The target is an S1 motif domain-containing protein from Planctomycetota.

Target sequence: MIKGIQEQTGTTIEVEEDGTIYISCLGGDGHLRAREIIESITQPPEVGRIYEQAKVVSVKDFGVFVEIVPGVEGLCHISELSEGYVKNVEDVCKMGDLISVKLILIDDQGRLKLSRKAALIETKKKQKPEEK

Starting minibinder sequence: SMESVRRLYEFVLQLVERVKNGEDLEEAKDEFIDFWYFDLYPEDDDEAEELVTALIEVFGEIYEEMEENGEPIDREEIKRRFLEAYDEFMRERQ

Predicted starting complex, target first:
Amino acid sequence: MIKGIQEQTGTTIEVEEDGTIYISCLGGDGHLRAREIIESITQPPEVGRIYEQAKVVSVKDFGVFVEIVPGVEGLCHISELSEGYVKNVEDVCKMGDLISVKLILIDDQGRLKLSRKAALIETKKKQKPEEK
Amino acid sequence: SMESVRRLYEFVLQLVERVKNGEDLEEAKDEFIDFWYFDLYPEDDDEAEELVTALIEVFGEIYEEMEENGEPIDREEIKRRFLEAYDEFMRERQ
């Protein structure tokens, strides 16, 4: 992961034993981009946050398991896949799809409840003009 | 495990009573999945997952029949369908 970020941004990334991360480059602003990428993948999951490019990693009759960031996944119930009734999960989502989900809940065991329905509703409110 | 299977079934019967008394069927389905995933800690419990799959199908069949008929399904019929699905599940696991 670090090597790929270094190549994409033209930077050198060093990690100290205490967890401090140093990002450097000879010119340009690649260090700003590298910092953004690192921060996006190192922050803990946050309830209420929408993850717009989450990957479907397992499809079941009761829902989908979705990876919101590398190594972190949660369950999106069939009842949370769409605003309307969903008969079959595969009609909405397929293995490998990138979807938007909202993190609704984290339990005491670290298990995540995700909602595609909530993410879609929030996106529509931002896009839909007020009507009279 | 058969303990988780029994607890799932007992919980769905409680949900059926709530649906008979006016709780939304789709909300009950969501509560059922939450119970399985968040309360029962289903690591490597294929039997519990198989029962969840079977009972989720019953929720869907009831919902679709209600939509087709435009009327509520008889309250005792709802319970009977879950009982039949559970009985079949148990016979297959002898």

All structures and outcomes described here come from computation, not measurement, and may not reflect real binding.

## Mutant 1: T53G/Y63H/E64D

In binder helix 3, T53 rests against target D61, Y63 lies on target Y85, and E64 hydrogen-bonds to Y85 and pairs with target K87. The mutant's predicted grip is tighter than the starting design's, and it becomes the incumbent. G53 only grazes D61, H63 still meets Y85, and D64 retains just the salt bridge. Elsewhere, binder W36 gains contact with target F65. Smaller side chains may let the helix settle better, although no edit can be credited individually.

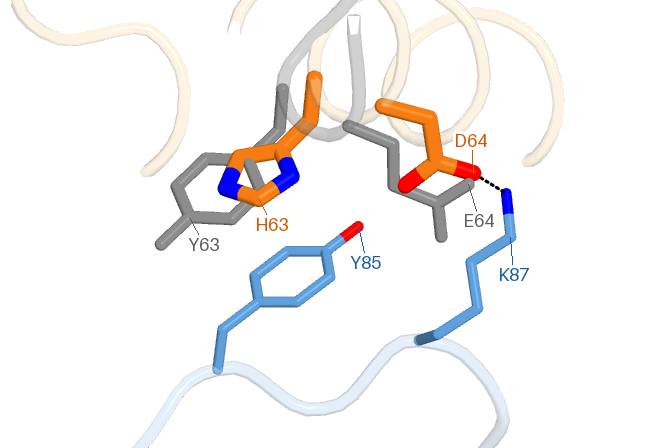
E64D and Y63H beside target Y85 and K87, with old side chains in gray, new ones in orange and target residues in blue. Throughout, dashed lines are the polar contacts of just the one model drawn; the description keeps to bonds found in a majority of the models.

## Mutant 2: K29R/Y37G/G60A

Y37, in binder helix 2, nestles against target L75, R111 and L112 and hydrogen-bonds to the L112 backbone. Binder K29 skims target I78 and Y85, and binder G60 skims Y85. Predicted binding falls far short of the incumbent's, with no reliable placement on the target. Y37G is a plausible cause, since glycine removes the ring and favors helices poorly.

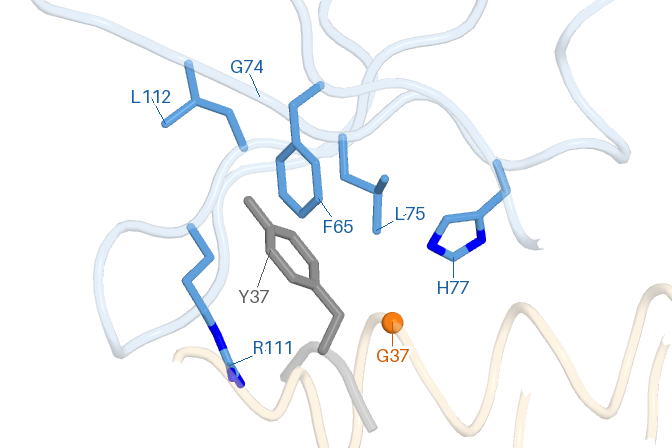
Y37G with target F65, L75, H77, R111 and L112.

## Mutant 3: K29M/Y37K/G60E

The same binder positions change: Y37 against target L75, R111 and L112, and the peripheral K29 and G60 near target Y85. With these edits, binding is expected to drop sharply. The binding geometry is again uncertain. Lysine may be a poor substitute for the ring, bringing positive charge toward target R111.

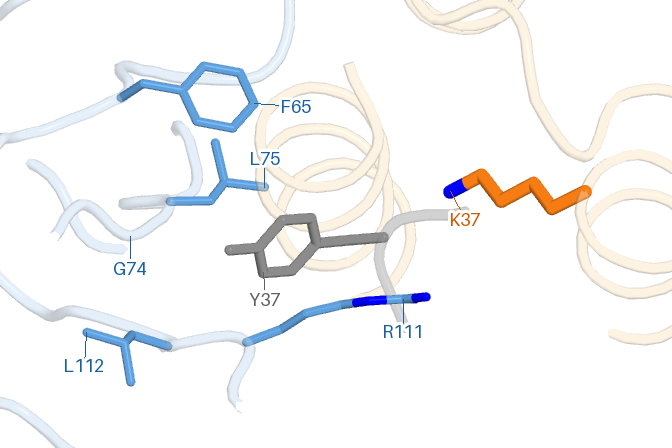
Y37K laid onto the incumbent's pose, near target F65, L75, R111 and L112.

## Mutant 4: E26K/D30S/D34P

Along binder helix 2, E26 leans on target Y85. D30 and D34 each hydrogen-bond to target H77 and pair with target K113, and D30 also bonds to target S79. The predicted effect on affinity is strongly detrimental. No dependable complex emerges. Proline probably distorts the helix, and the mutant also removes both acidic partners of K113.

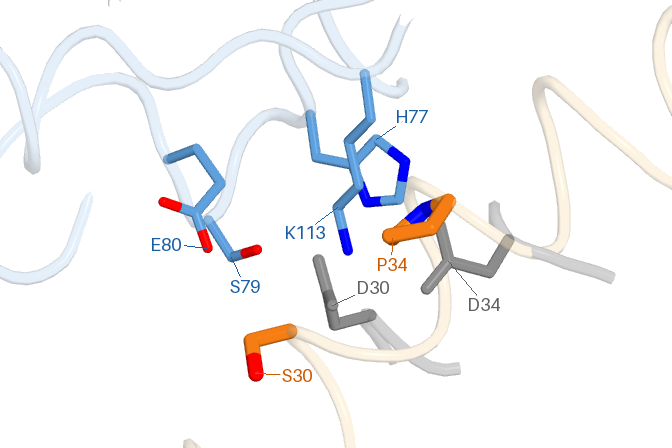
D30S and D34P laid onto the incumbent's pose, by target H77, S79, E80 and K113.

## Mutant 5: E26W/Y37L/F38D

Binder F38 lies among target L105, D107, R111 and K113, while binder Y37 covers target L75, R111 and L112, and binder E26 meets target Y85. In the presence of these edits, modelled binding appears greatly diminished. W26 keeps Y85, L37 touches target F62 and L75, and D38 pairs with K113, which binder D30 releases. The new salt bridge probably cannot repay the loss of two aromatic rings.

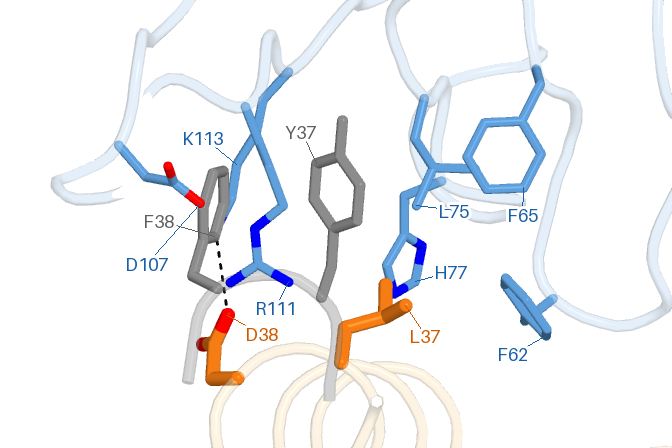
Y37L and F38D among target F62, L75, D107, R111 and K113.

## Mutant 6: D30E/Y37Q/E49D

Binder D30 engages target H77, S79 and K113, and binder Y37 rests on target L75, R111 and L112. In binder helix 3, E49 pairs with target K60 and lies against target F62. The predicted grip is looser than before. E30 preserves its contacts, and Q37 keeps L75 and hydrogen-bonds to H77, which binder D34 relinquishes. D49 holds K60 but leaves F62. Polar bonding seems not to compensate for reduced packing at positions 37 and 49.

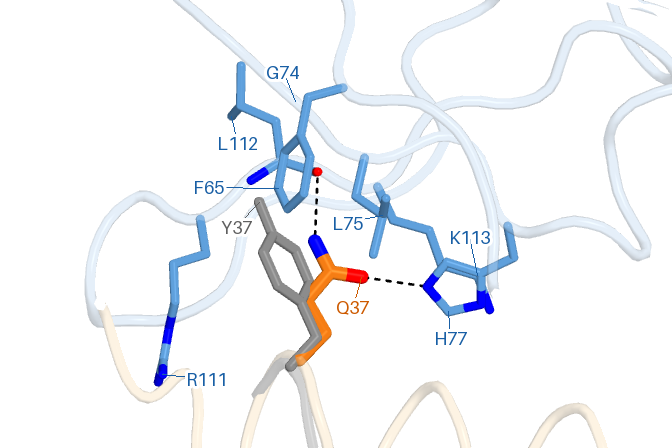
Y37Q with target L75, H77, R111 and L112.

## Mutant 7: K29Y/G53N/I56Y

These binder residues make only glancing contacts: K29 with target I78 and Y85, G53 with target D61, and I56 with target D61 and F62. The mutant is predicted to underperform the incumbent badly. Its position on the target is unresolved. The larger side chains may crowd the surfaces apart, since light contact need not imply spare room.

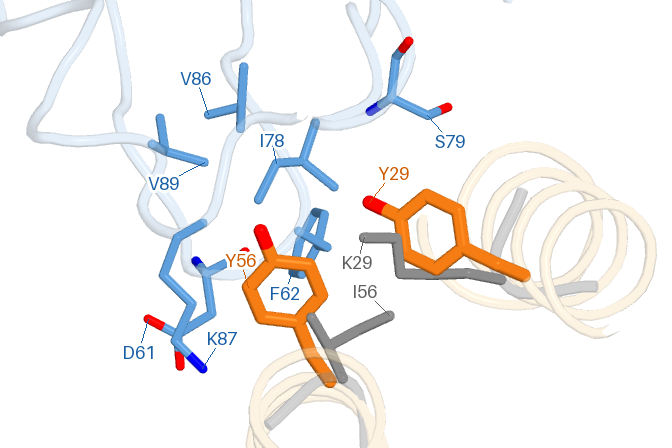
I56Y and K29Y laid onto the incumbent's pose, near target D61, F62, I78 and K87.

## Mutant 8: E26Y/I33M/E49R

Binder I33 sits against target F62 and H77, binder E26 against target Y85, and binder E49 against target K60 and F62. If these edits are applied, computed binding goes down steeply. No trustworthy arrangement results. E49R is a likely contributor, because it turns attraction to K60 into repulsion.

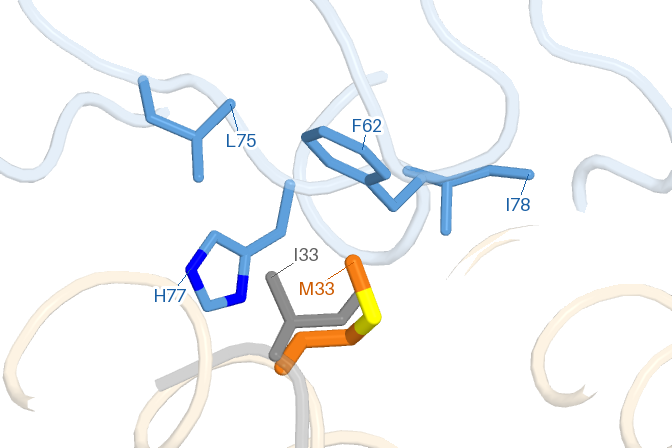
I33M laid onto the incumbent's pose, with target F62, L75, H77 and I78.

## Mutant 9: I33S/F38L/D39L

In binder helix 2, I33 contacts target F62 and H77, F38 occupies the patch around target L105 and R111, and D39 has no persistent partner. The expected effect on affinity is severely detrimental. The mutant cannot be placed with confidence. Serine at 33 and leucine at 38 both offer less nonpolar surface, which may undermine the helix's seating.

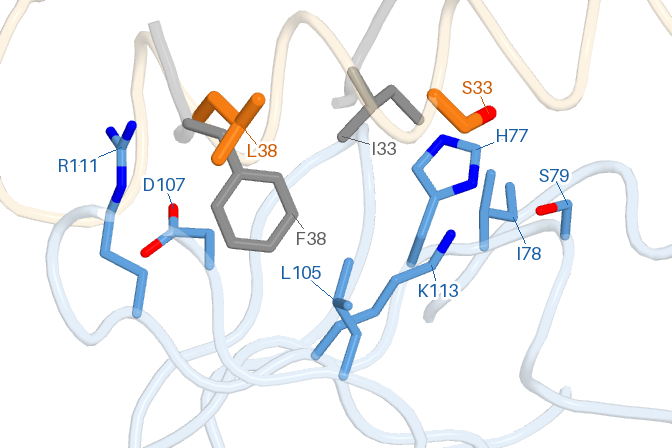
F38L and I33S near target H77, L105, D107, R111 and K113.

## Mutant 10: D30G/G60N/E61S

Binder D30 bonds to target H77, S79 and K113 but lies near the like-charged target E80. Binder G60 brushes target Y85, and binder E61 makes no lasting contact. With these edits, predicted binding appears essentially unaffected, and the incumbent stays. G30 retains only faint contact and S61 remains free, while N60 hydrogen-bonds to Y85 and the backbone of target K87. These bonds may offset the losses, or D30 may contribute little once repulsion from E80 is considered.

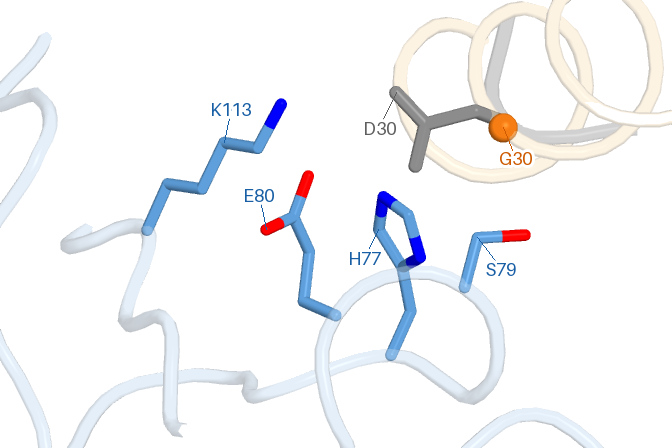
D30G opposite target H77, S79, E80 and K113.

## Mutant 11: E26F/W36Y/D64W

Binder E26 touches target Y85, binder W36 spans target F62 and F65, and binder D64 pairs with target K87. The modelled grip is much looser than before. F26 and W64 find no stable partner, and Y36 keeps only F62. Losing contacts at both ends of the site is a likely explanation.

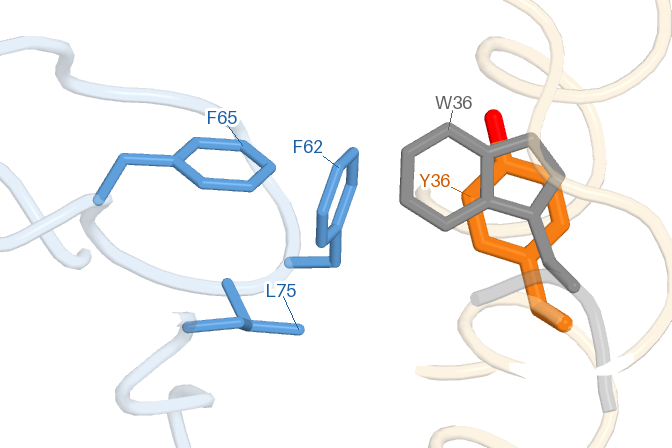
W36Y beside target F62, F65 and L75.

## Mutant 12: D30G/Y41D/I56V

Binder D30 bonds to target H77, S79 and K113, near target E80. Y41, in the binder loop after helix 2, touches target F65 and makes a backbone hydrogen bond with target R111, while binder I56 grazes target D61 and F62. The mutant is predicted to outperform the incumbent, and replaces it.

G30 gives up the polar bonds, D41 forms a salt bridge with R111, and V56 settles against F62. Binder Y37 reaches F65, which binder W36 leaves, and loses its hydrogen bond to target L112, which binder F38 now contacts. Charge pairing and closer packing may account for the gain, but the edits cannot be separated.

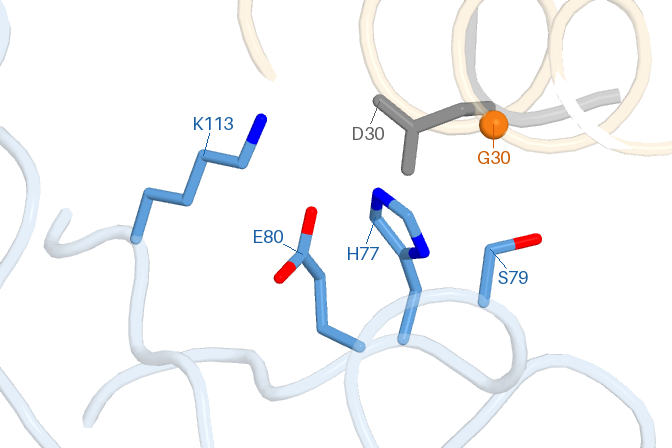
D30G facing target H77, S79, E80 and K113.

## Mutant 13: K29F/G30L/D64E

Binder K29 now lies against target I78, binder G30 hovers by target H77 and S79, and binder D64 pairs with target K87. With these edits, binding is expected to fall heavily. No credible docking remains. Bulky nonpolar groups at 29 and 30 may suit this largely polar region poorly. E64 seems a less likely cause, having paired with K87 in the starting design.

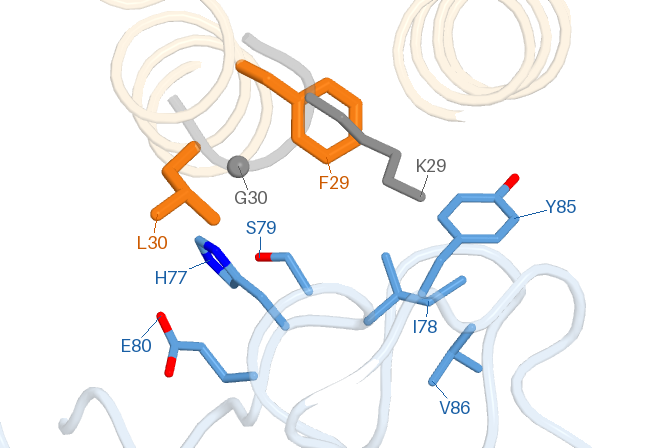
G30L and K29F near target H77, I78, S79 and Y85.

## Mutant 14: F38L/E49R/V52A

Binder F38 contacts target L105, D107, R111, L112 and K113. Binder E49 pairs with target K60 and, like binder V52, rests on target F62. The computed effect on affinity is highly detrimental, and the complex is poorly defined. Reduced packing and repulsion from K60 could both contribute. F38L and E49R each appeared in earlier losses, though never alone.

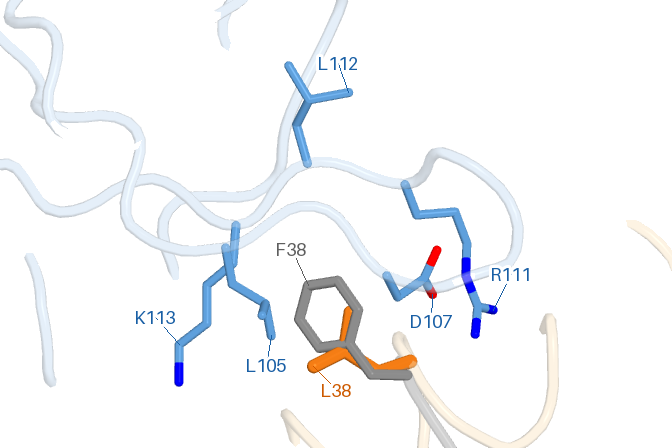
F38L amid target L105, D107, R111, L112 and K113.

## Mutant 15: E26L/E43Q/D64Q

Binder E26 lies on target Y85, binder loop residue E43 has no regular partner, and binder D64 pairs with target K87. In the presence of these edits, predicted binding appears much diminished. L26 keeps Y85, Q43 stays free, and Q64 merely brushes Y85 and K87. Losing the salt bridge and three negative charges may matter against this basic site, although the contacts hardly explain so large a decline.

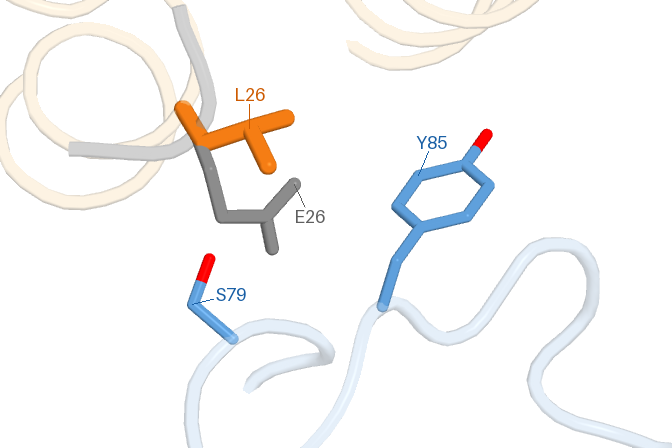
E26L next to target S79 and Y85.

## Mutant 16: E43L/E49Q/G60K

Binder E43 is unengaged, binder E49 meets target K60 and F62, and binder G60 skirts target Y85. The grip is predicted to be looser than before. L43 remains unengaged, and Q49 keeps F62 but loses the salt bridge. The binder's new K60 makes only slight contacts, including one with target K87. Weaker charge complementarity is the probable cost.

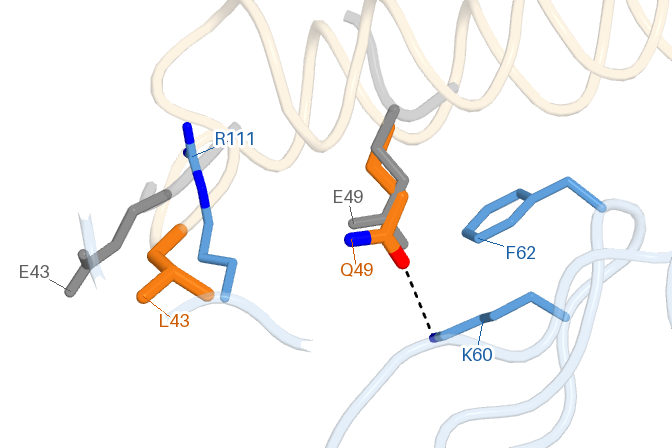
E49Q and E43L with target K60, F62 and R111.

## Mutant 17: I33F/Y37F/D41N

Binder I33 touches target F62 and H77, binder Y37 covers target F65, L75 and R111, and binder D41 pairs with R111. Modelled binding underperforms the incumbent by a wide margin. F37 preserves the packing, but N41 loses the salt bridge, and F33 extends to target I78, which binder K29 vacates. Lost charge, crowding at 33 or the missing tyrosine hydroxyl could each be responsible.

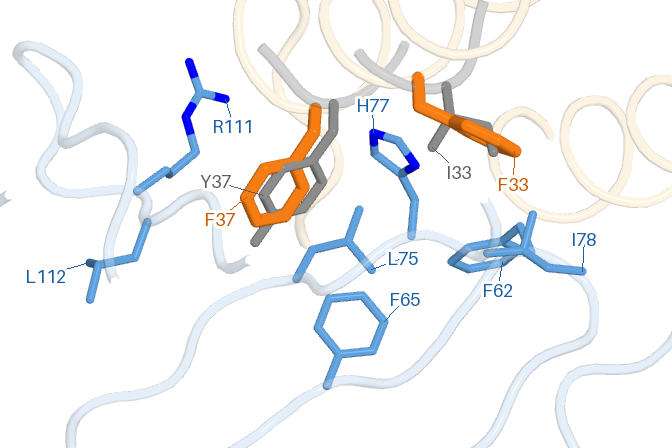
Y37F and I33F among target F62, F65, L75, H77, I78 and R111.

## What the predictions favor

The best design is mutant 12, which carries D30G/Y41D/T53G/I56V/Y63H/E64D. It has a confidently modelled interface and is predicted to bind far better than the starting design.

Final sequence: SMESVRRLYEFVLQLVERVKNGEDLEEAKGEFIDFWYFDLDPEDDDEAEELVGALVEVFGEIHDEMEENGEPIDREEIKRRFLEAYDEFMRERQ

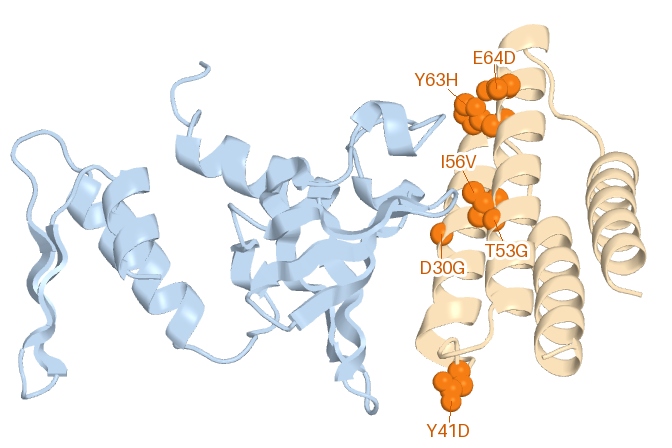
The final complex, with the target in pale blue, the binder in pale orange and side chains that differ from the start as orange spheres.

Because every mutant combines edits, preferences at single positions remain inferences. The predictions favor an aromatic and aliphatic center: binder Y37 over target F65, L75 and R111, binder F38 against target L105, R111 and L112, and binder I33, W36, V52 and V56 around target F62. Acidic side chains complement the surrounding positive charges, with binder D34, D41, E49 and D64 meeting target K113, R111, K60 and K87, respectively. Binder E26 and H63 flank target Y85, and glycine is accommodated at binder positions 30 and 53.

The predictions argue against replacing Y37 or F38, neutralizing or reversing those acids, placing proline within helix 2, and adding bulky rings at binder positions 26, 29, 33, 56 or 64.